Biochemist: The starting design is a 68-residue minibinder against a type II toxin-antitoxin system PemK/MazF family toxin from the SAR202 cluster.

Target: MLFMTTINLHHDDIILVPFPLSAPSPTKRRPAVVVSSDHYNSSTGEIIIAPITSRGRALPRVGDYTLLDWQEEGLHTTATVRARFVTMRSSHVLKTLGKLSRRDSQGLGQWIRRVLEL

Starting design: DEEEIDPYEYFHNKGKKATREFSKFFNKAVARRRAAGKDDDDDDDEFKYKVFKKFMKKMKKRKKKKKQ

In silico complex, binder last:
């Protein structure tokens, strides 16, 4: 039939997901950013995400991307995207927190290209 | 066995000033944890929730002082 209860998820969405992602009864939650394209998301019923941590590293590193606009993006702490990409079913998303700002979308895109050597 | 307050709902309702105040409070807690050699990212949600509870206790004490 239809995905009547499916949350509409788009590239650059910031979402809340269960943690660990494999748990049948989630006890903890973690924010994440949807990095997969709208076409991928709608075609597969899955999303590819990168988790967000509330703690940065003491020294800046190429492997992390620190969000510039975390507050406008729906988060309540400073926030760093980790290069731990995971595919999950979109139906398991708990809720949408926000969406990347334009500059963070651009910055994250550049970061992904560097991490994946594209 | 207290009801858990959801930080994502709490700060959504309180707005940007409360969120910024918590972020500063949280960063101090991270710095102390890092100095103690306990900078483990795997328990990020649990640690954040513990700090959130401490923040809520601080806000309750501030409210009581204003009534004196």
């Amino acid at each position: 039939m239809l995905f009547m209860t499916t949350i509409n998820l788009h590239h650059d969405d910031i979402i809340l997901v269960p943690f660990p992602l494999s748990a049948p009864s989630p006890t903890k939650r973690r924010p994440a950013v949807v990095v997969s394209s709208d076409h991928y998301n709608s075609s597969t019923g899955e999303i590819i995400i990168a988790p967000i941590t509330s703690r940065g590293r003491a020294l800046p590193r190429v492997g992390d991307y620190t969000l510039l606009d975390w507050q406008e993006e729906g988060l309540h702490t400073t926030a760093t995207v980790r290069a731990r990409f995971v595919t999950m079913r979109s139906s398991h998303v708990l809720k949408t927190l926000g969406k990347l700002s334009r500059r963070d979308s651009q910055g994250l895109g550049q970061w992904i290209r560097r991490v994946l050597e594209l | 066995d207290e009801e858990e307050i959801d930080p994502y709902e709490y700060f959504h309702n309180k707005g940007k000033k409360a969120t910024r105040e918590f972020s500063k409070f949280f960063n101090k807690a991270v710095a102390r944890r890092r100095a103690a050699g306990k900078d483990d990212d795997d328990d990020d949600d649990e640690f954040k929730y513990k700090v959130f509870k401490k923040f809520m206790k601080k806000m309750k004490k501030r409210k009581k002082k204003k009534k004196q």

How does the binder sit?

Structural biologist: Its Y8, F11, T19 and F22 gather around target H76, while F26 lies against target S54, R55 and T77. An acidic binder stretch, D40 to E46, meets basic target residues including K28 and R55. All structures and outcomes here are computed, so each verdict reflects a prediction rather than a measured affinity. Each design is compared with the best so far, the template.

Biochemist: What does K48L do in the third helix?

Structural biologist: It performs about like the template in silico and is not kept. Lysine's hydrogen bond to target S54 gives way to leucine packing against S54 and H76, and the binder shifts. The gains and losses may offset each other.

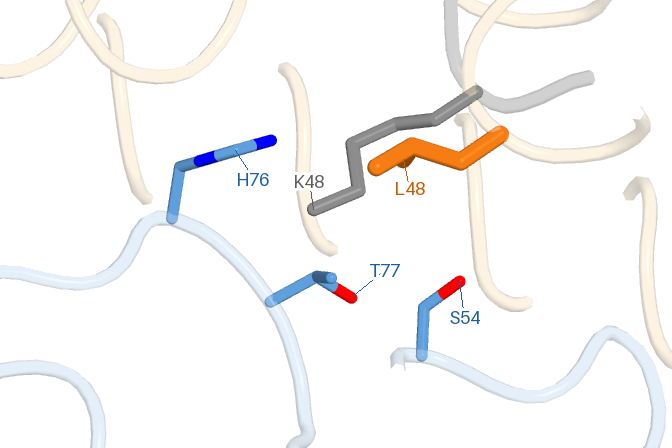
K48L beside target S54, H76 and T77, with the old side chain gray, the new one orange and target residues blue. These views use one predicted model apiece and draw its polar contacts as dashes; the text counts only contacts that most of the models share.

Biochemist: And T19R, in the second helix?

Structural biologist: This design outperforms the template in silico and replaces it. Threonine rests against target H76; arginine keeps that contact, adds L75 and hydrogen-bonds to the Q71 backbone. Its longer reach probably helps. Binder K16 also gains a salt bridge to target E72.

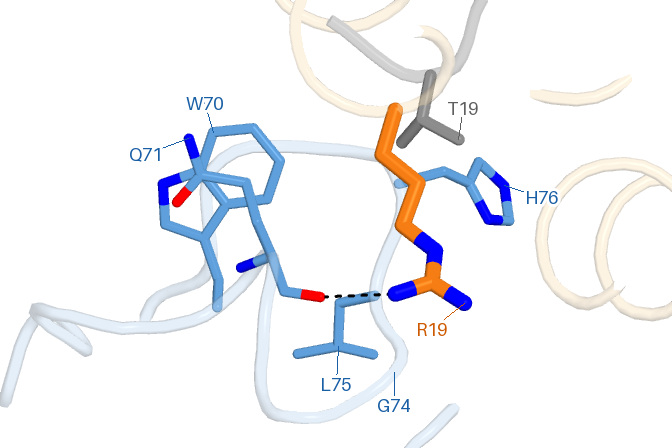
T19R near target Q71, L75 and H76.

Biochemist: What about D41E, in the acidic loop?

Structural biologist: Predicted binding is essentially unchanged, so D41 stays. Glutamate retains the backbone hydrogen bond to target R30 and the salt bridge to R82, but loses the R30 salt bridge and a hydrogen bond to T53.

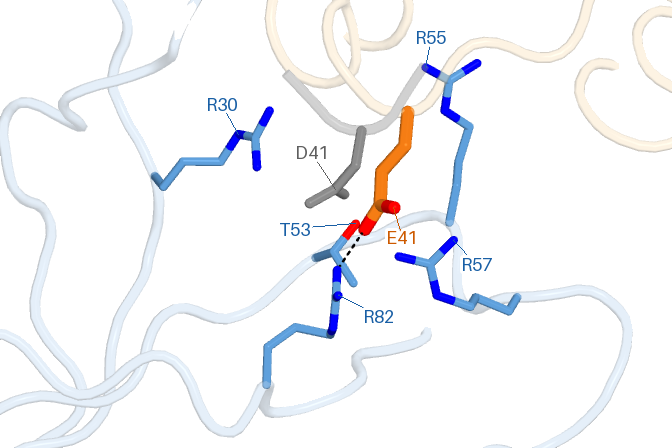
D41E with target R30, T53 and R82.

Biochemist: How does its neighbor D42N fare?

Structural biologist: It is predicted to boost binding and is carried forward. Aspartate only grazes target R30, and asparagine only grazes target F19 and R30. The substitution removes a charge from a very acidic loop, but the contacts do not explain the gain.

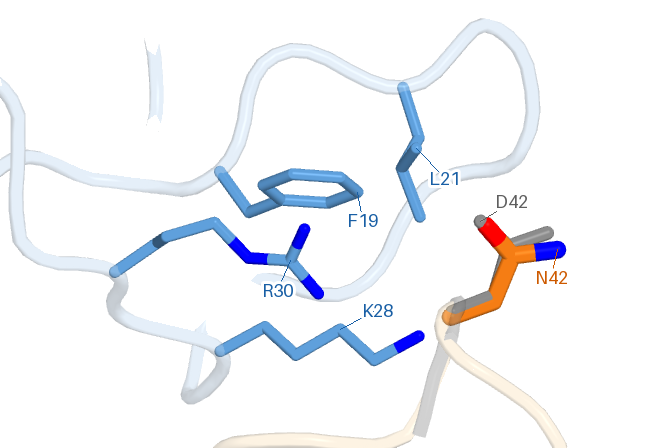
D42N near target F19 and R30.

Biochemist: And N42Q at the same position?

Structural biologist: That underperforms by a wide margin in silico, so N42 remains. Asparagine's faint contacts give way to a backbone hydrogen bond with target R55, while binder D41 loses its links to target R30, T53 and R82. The extra methylene may rearrange the loop.

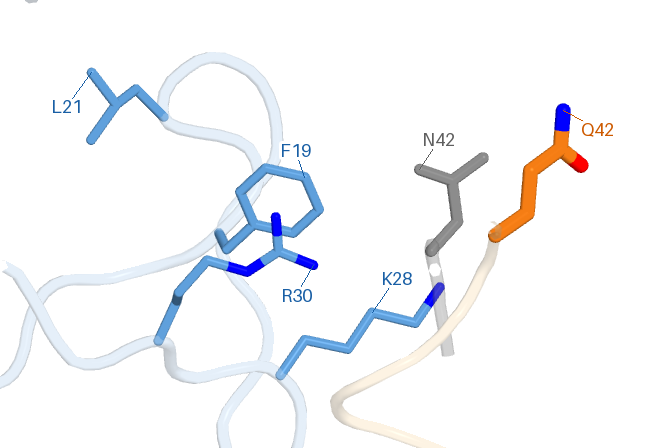
N42Q near target F19 and R30.

Biochemist: What happens with N27E, D40E, K48H and Y49D together?

Structural biologist: They outperform the template in silico, and all four are kept. E27 turns a glancing contact with target T78 into a hydrogen bond, while position 40 loses its backbone bond to target R55. H48 trades lysine's packing on target T77 for packing on S54 and a hydrogen bond to H76. D49 forms salt bridges with target K28 and R30, where tyrosine has no lasting contact. An acid suits that basic patch, but the binder also shifts, and no substitution can be credited alone.

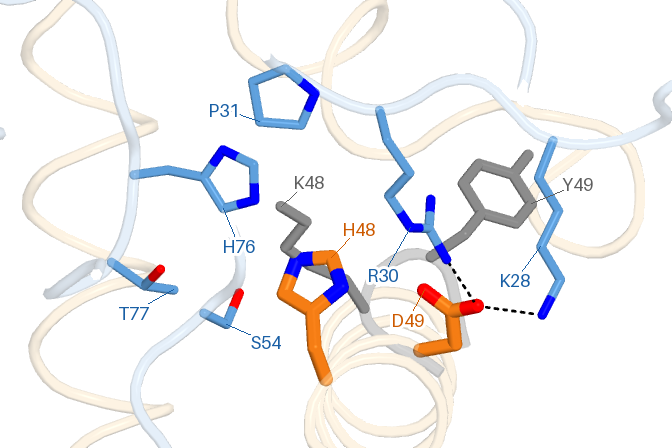
K48H and Y49D among target K28, R30, S54 and H76.

Biochemist: What does R20A do in the second helix?

Structural biologist: It makes little difference in silico, and R20 stays. Arginine only brushes target Q71 in this template, and alanine has no stable contact, so there seems little to lose.

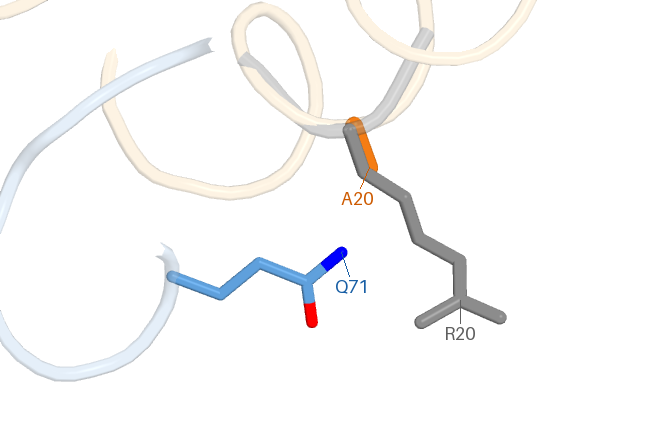
R20A beside target Q71.

Biochemist: And D44A, in the third helix?

Structural biologist: Predicted binding holds level, and the template stands. Aspartate skims target T53 through G56 and R61; alanine skims just S54 and R55. Neither appears to anchor this design.

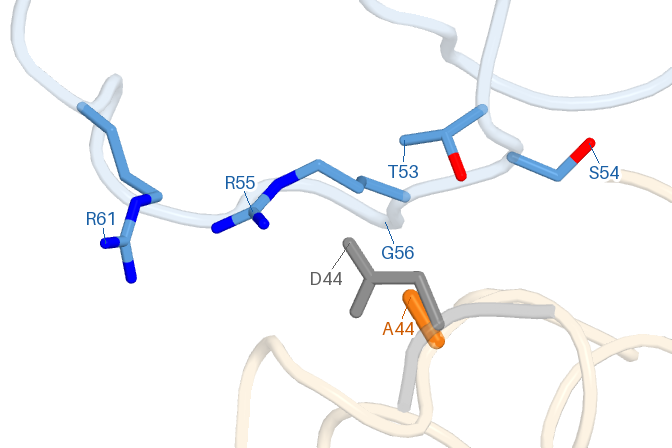
D44A near target T53, S54, R55 and G56.

Biochemist: How about F11Y, in the first helix?

Structural biologist: It is predicted to diminish binding sharply, so F11 remains. Phenylalanine lies against target H76. Tyrosine also reaches G74 and L75, but the binder moves, losing the hydrogen bond from its Y8 to target S54 and the salt bridge from its E9 to target K95. Accommodating the hydroxyl may cost more than the added packing returns.

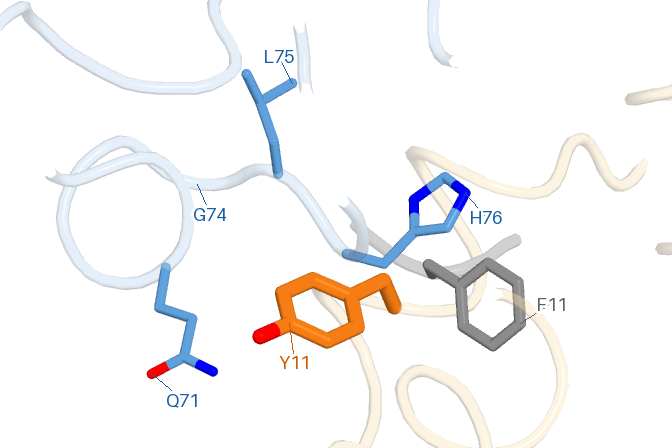
F11Y with target G74, L75 and H76.

Biochemist: What comes of F22H, in the second helix?

Structural biologist: The design underperforms heavily in silico and is dropped. Phenylalanine covers target H76 and T77. Histidine still touches H76 and hydrogen-bonds to its backbone, but loses T77, and binder Y8 loses its bond to target S54. A smaller, more polar ring seems a poor substitute here.

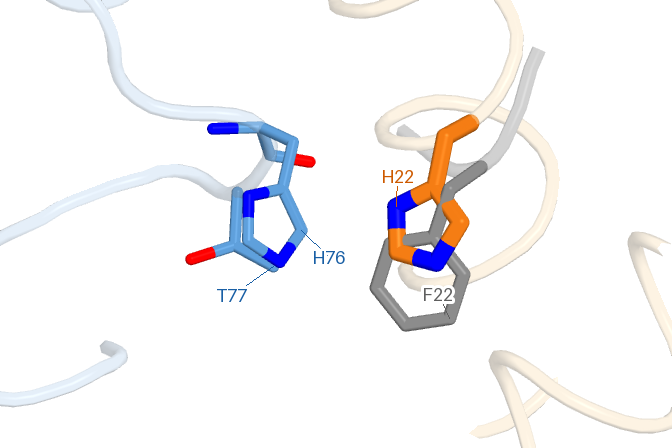
F22H beside target H76 and T77.

Biochemist: And D6F with E27Y?

Structural biologist: The pair roughly matches the template in silico, and neither is kept. In the binder's opening loop, phenylalanine gives up aspartate's hydrogen bond to the target R29 backbone and lies along K28 as well as R29. Tyrosine loses glutamate's bond to target T78. These bonds may be dispensable, or the new packing may compensate.

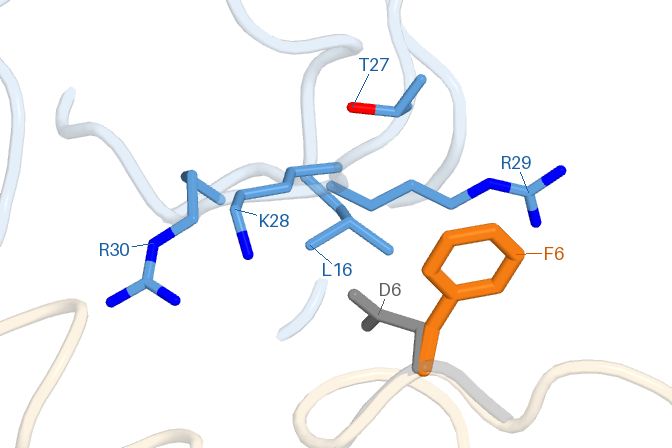
D6F near target K28 and R29.

Biochemist: What about D39Y, in the acidic loop?

Structural biologist: There is no clear change in predicted binding, so D39 stays. Aspartate leans on target R57, whereas tyrosine finds no consistent partner. That contact alone apparently contributes little.

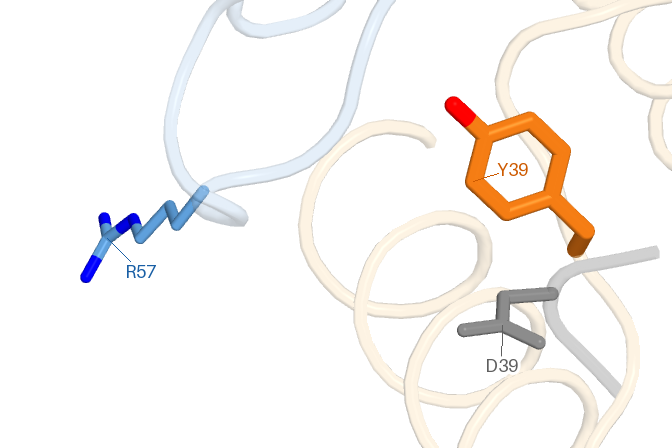
D39Y beside target R57.

Biochemist: How does F22A fare?

Structural biologist: It is predicted to diminish binding greatly, and F22 is retained. Alanine scarcely reaches target H76 and loses T77, and binder Y8 again loses its bond to target S54. Together with the histidine result, this suggests a need for hydrophobic bulk.

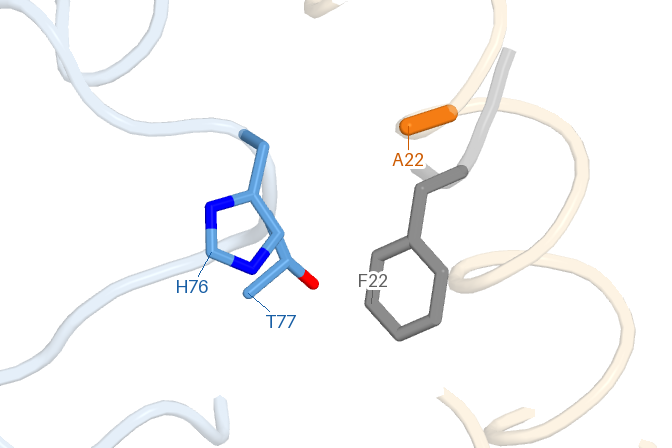
F22A beside target H76 and T77.

Biochemist: And H48N?

Structural biologist: It underperforms severely in silico, so H48 stays. Histidine rests on target S54 and hydrogen-bonds to H76; asparagine only hydrogen-bonds to S54. Binder Y8 loses its own bond there, and D49 its salt bridge to target K28. The ring may support this whole arrangement by combining packing with a polar contact.

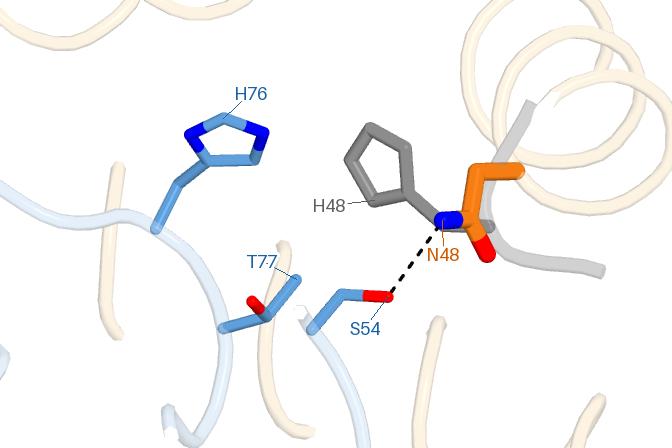
H48N with target S54, H76 and T77.

Biochemist: What do E9L, F11L, E27D and D44K do together?

Structural biologist: They come out about even in silico, and none is adopted. L9 keeps packing on target K95 but loses glutamate's salt bridges to R29 and K95. L11 touches target H76 as phenylalanine does. D27 swaps the hydrogen bond to target T78 for a salt bridge with R57, and position 44 stays marginal. Opposing effects could be hidden in the group.

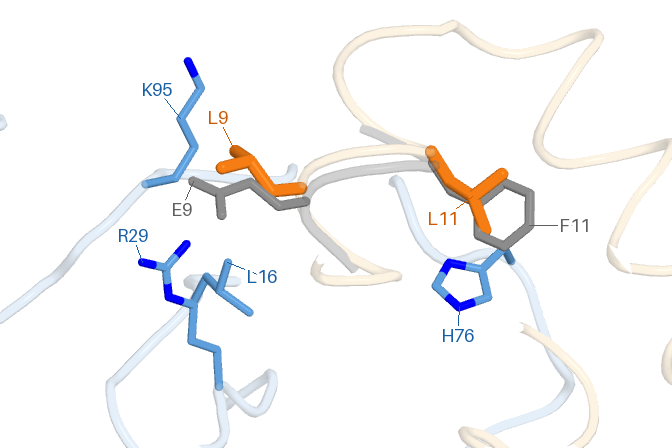
E9L and F11L among target R29, H76 and K95.

Biochemist: And R34V with D39E?

Structural biologist: This pair is predicted to boost binding, and both enter the template. In the second helix, valine settles against target A58, where arginine has no lasting contact. E39 keeps aspartate's packing on target R57 and adds a hydrogen bond to the A58 backbone. Binder E40 gains a salt bridge to target R57, although binder R33 brings a like charge close to it. A closer fit to this target loop may explain the gain, but the two substitutions cannot be separated here.

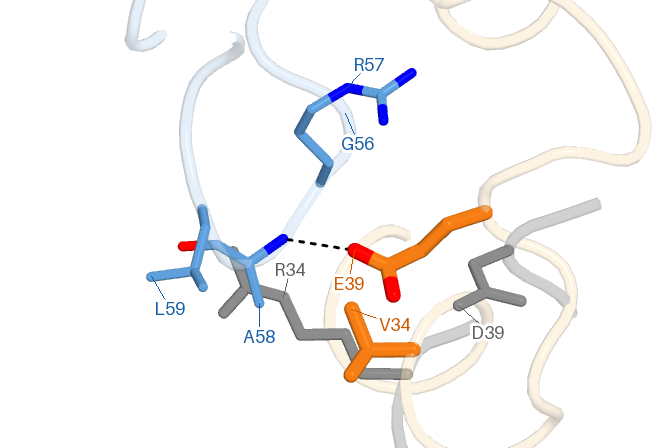
R34V and D39E near target G56, R57 and A58.

Biochemist: What about R20H with E39D?

Structural biologist: The design is on a par with the template in silico and is not kept. Arginine now hydrogen-bonds to target Q71, which histidine only grazes. Aspartate preserves glutamate's contacts with target R57 and A58 and adds a backbone bond to R57, though binder E40 loses its salt bridge. With V34 present, either acid seems workable at 39.

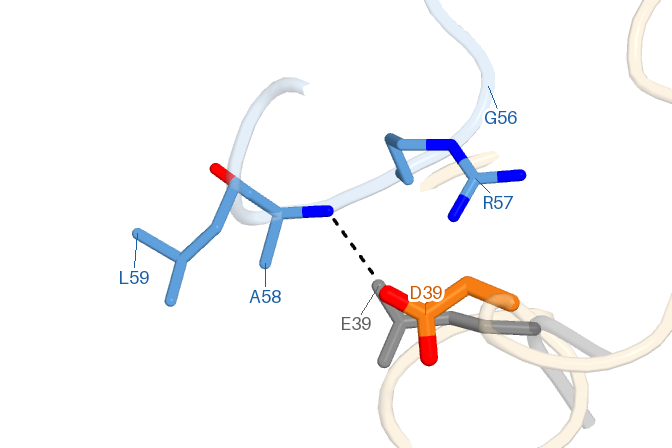
E39D near target R57 and A58.

Biochemist: How does D6N do?

Structural biologist: Predicted binding hardly moves, and D6 stays. Both side chains lie against target R29, with asparagine adding a hydrogen bond to its backbone. The negative charge appears unnecessary here.

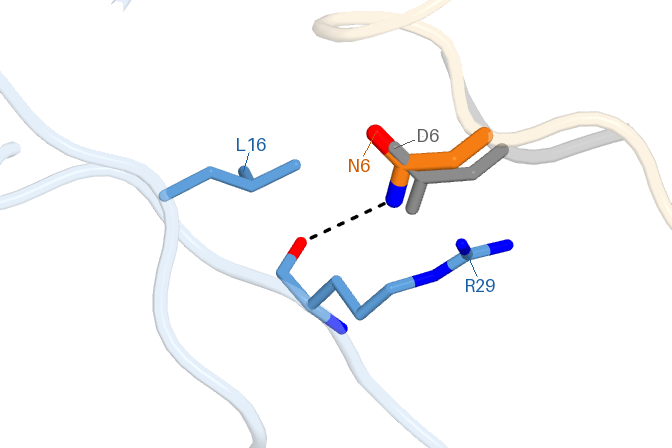
D6N beside target L16 and R29.

Biochemist: And F11L alone?

Structural biologist: It roughly ties the template in silico, so F11 remains. Leucine packs against target H76 as phenylalanine does, suggesting that a nonpolar side chain can serve without being aromatic.

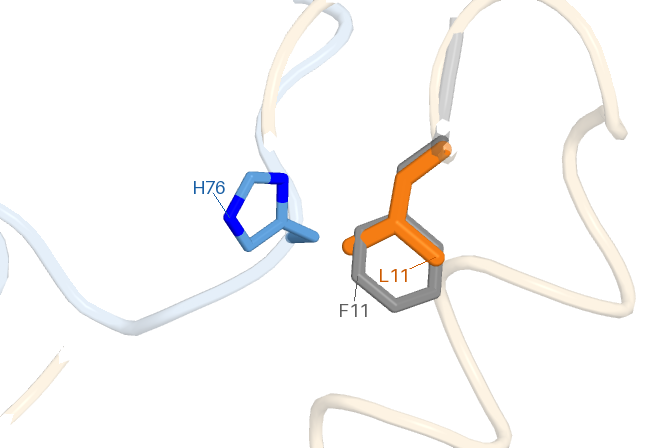
F11L beside target H76.

Biochemist: Which design is best overall?

Structural biologist: The one carrying T19R, N27E, R34V, D39E, D40E, D42N, K48H and Y49D. It far outperforms the starting design in silico, and its interface is predicted with confidence.

Final design: DEEEIDPYEYFHNKGKKARREFSKFFEKAVARRVAAGKEEDNDDDEFHDKVFKKFMKKMKKRKKKKKQ

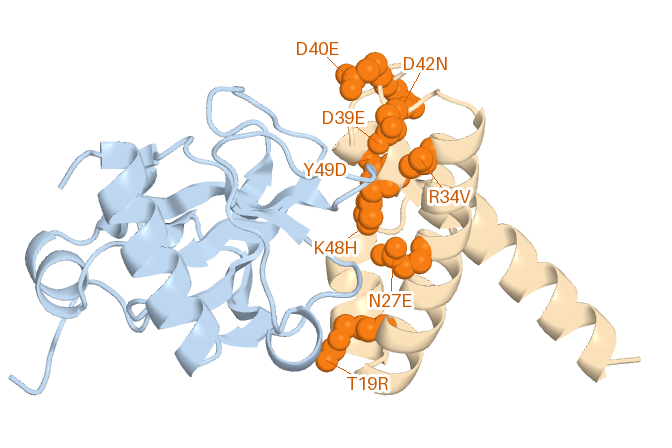
The final complex, with the target pale blue, the binder pale orange and side chains that differ from the start as orange spheres.

Biochemist: So what does this target want from a binder?

Structural biologist: The predictions favor enclosing target H76 with binder Y8, F11, R19, F22 and H48, while F26 covers target S54, R55 and T77. They prefer phenylalanine at 22, phenylalanine or leucine at 11, arginine's reach at 19, and a histidine at 48 that both packs and hydrogen-bonds.

Around that core, the favored design places acidic D45 and D49 at the target's K28 and R30 patch, and nonpolar V34 with acidic E39 and E40 along target R57 and A58, though the substitutions there are only assessed in groups. Binder positions 6, 20 and 44 look tolerant, while 42 favors asparagine over aspartate.

The predictions argue against tyrosine at 11, histidine or alanine at 22, glutamine at 42 and asparagine at 48. Each also costs contacts elsewhere, so a new local contact is worth weighing against what the rest of the interface loses.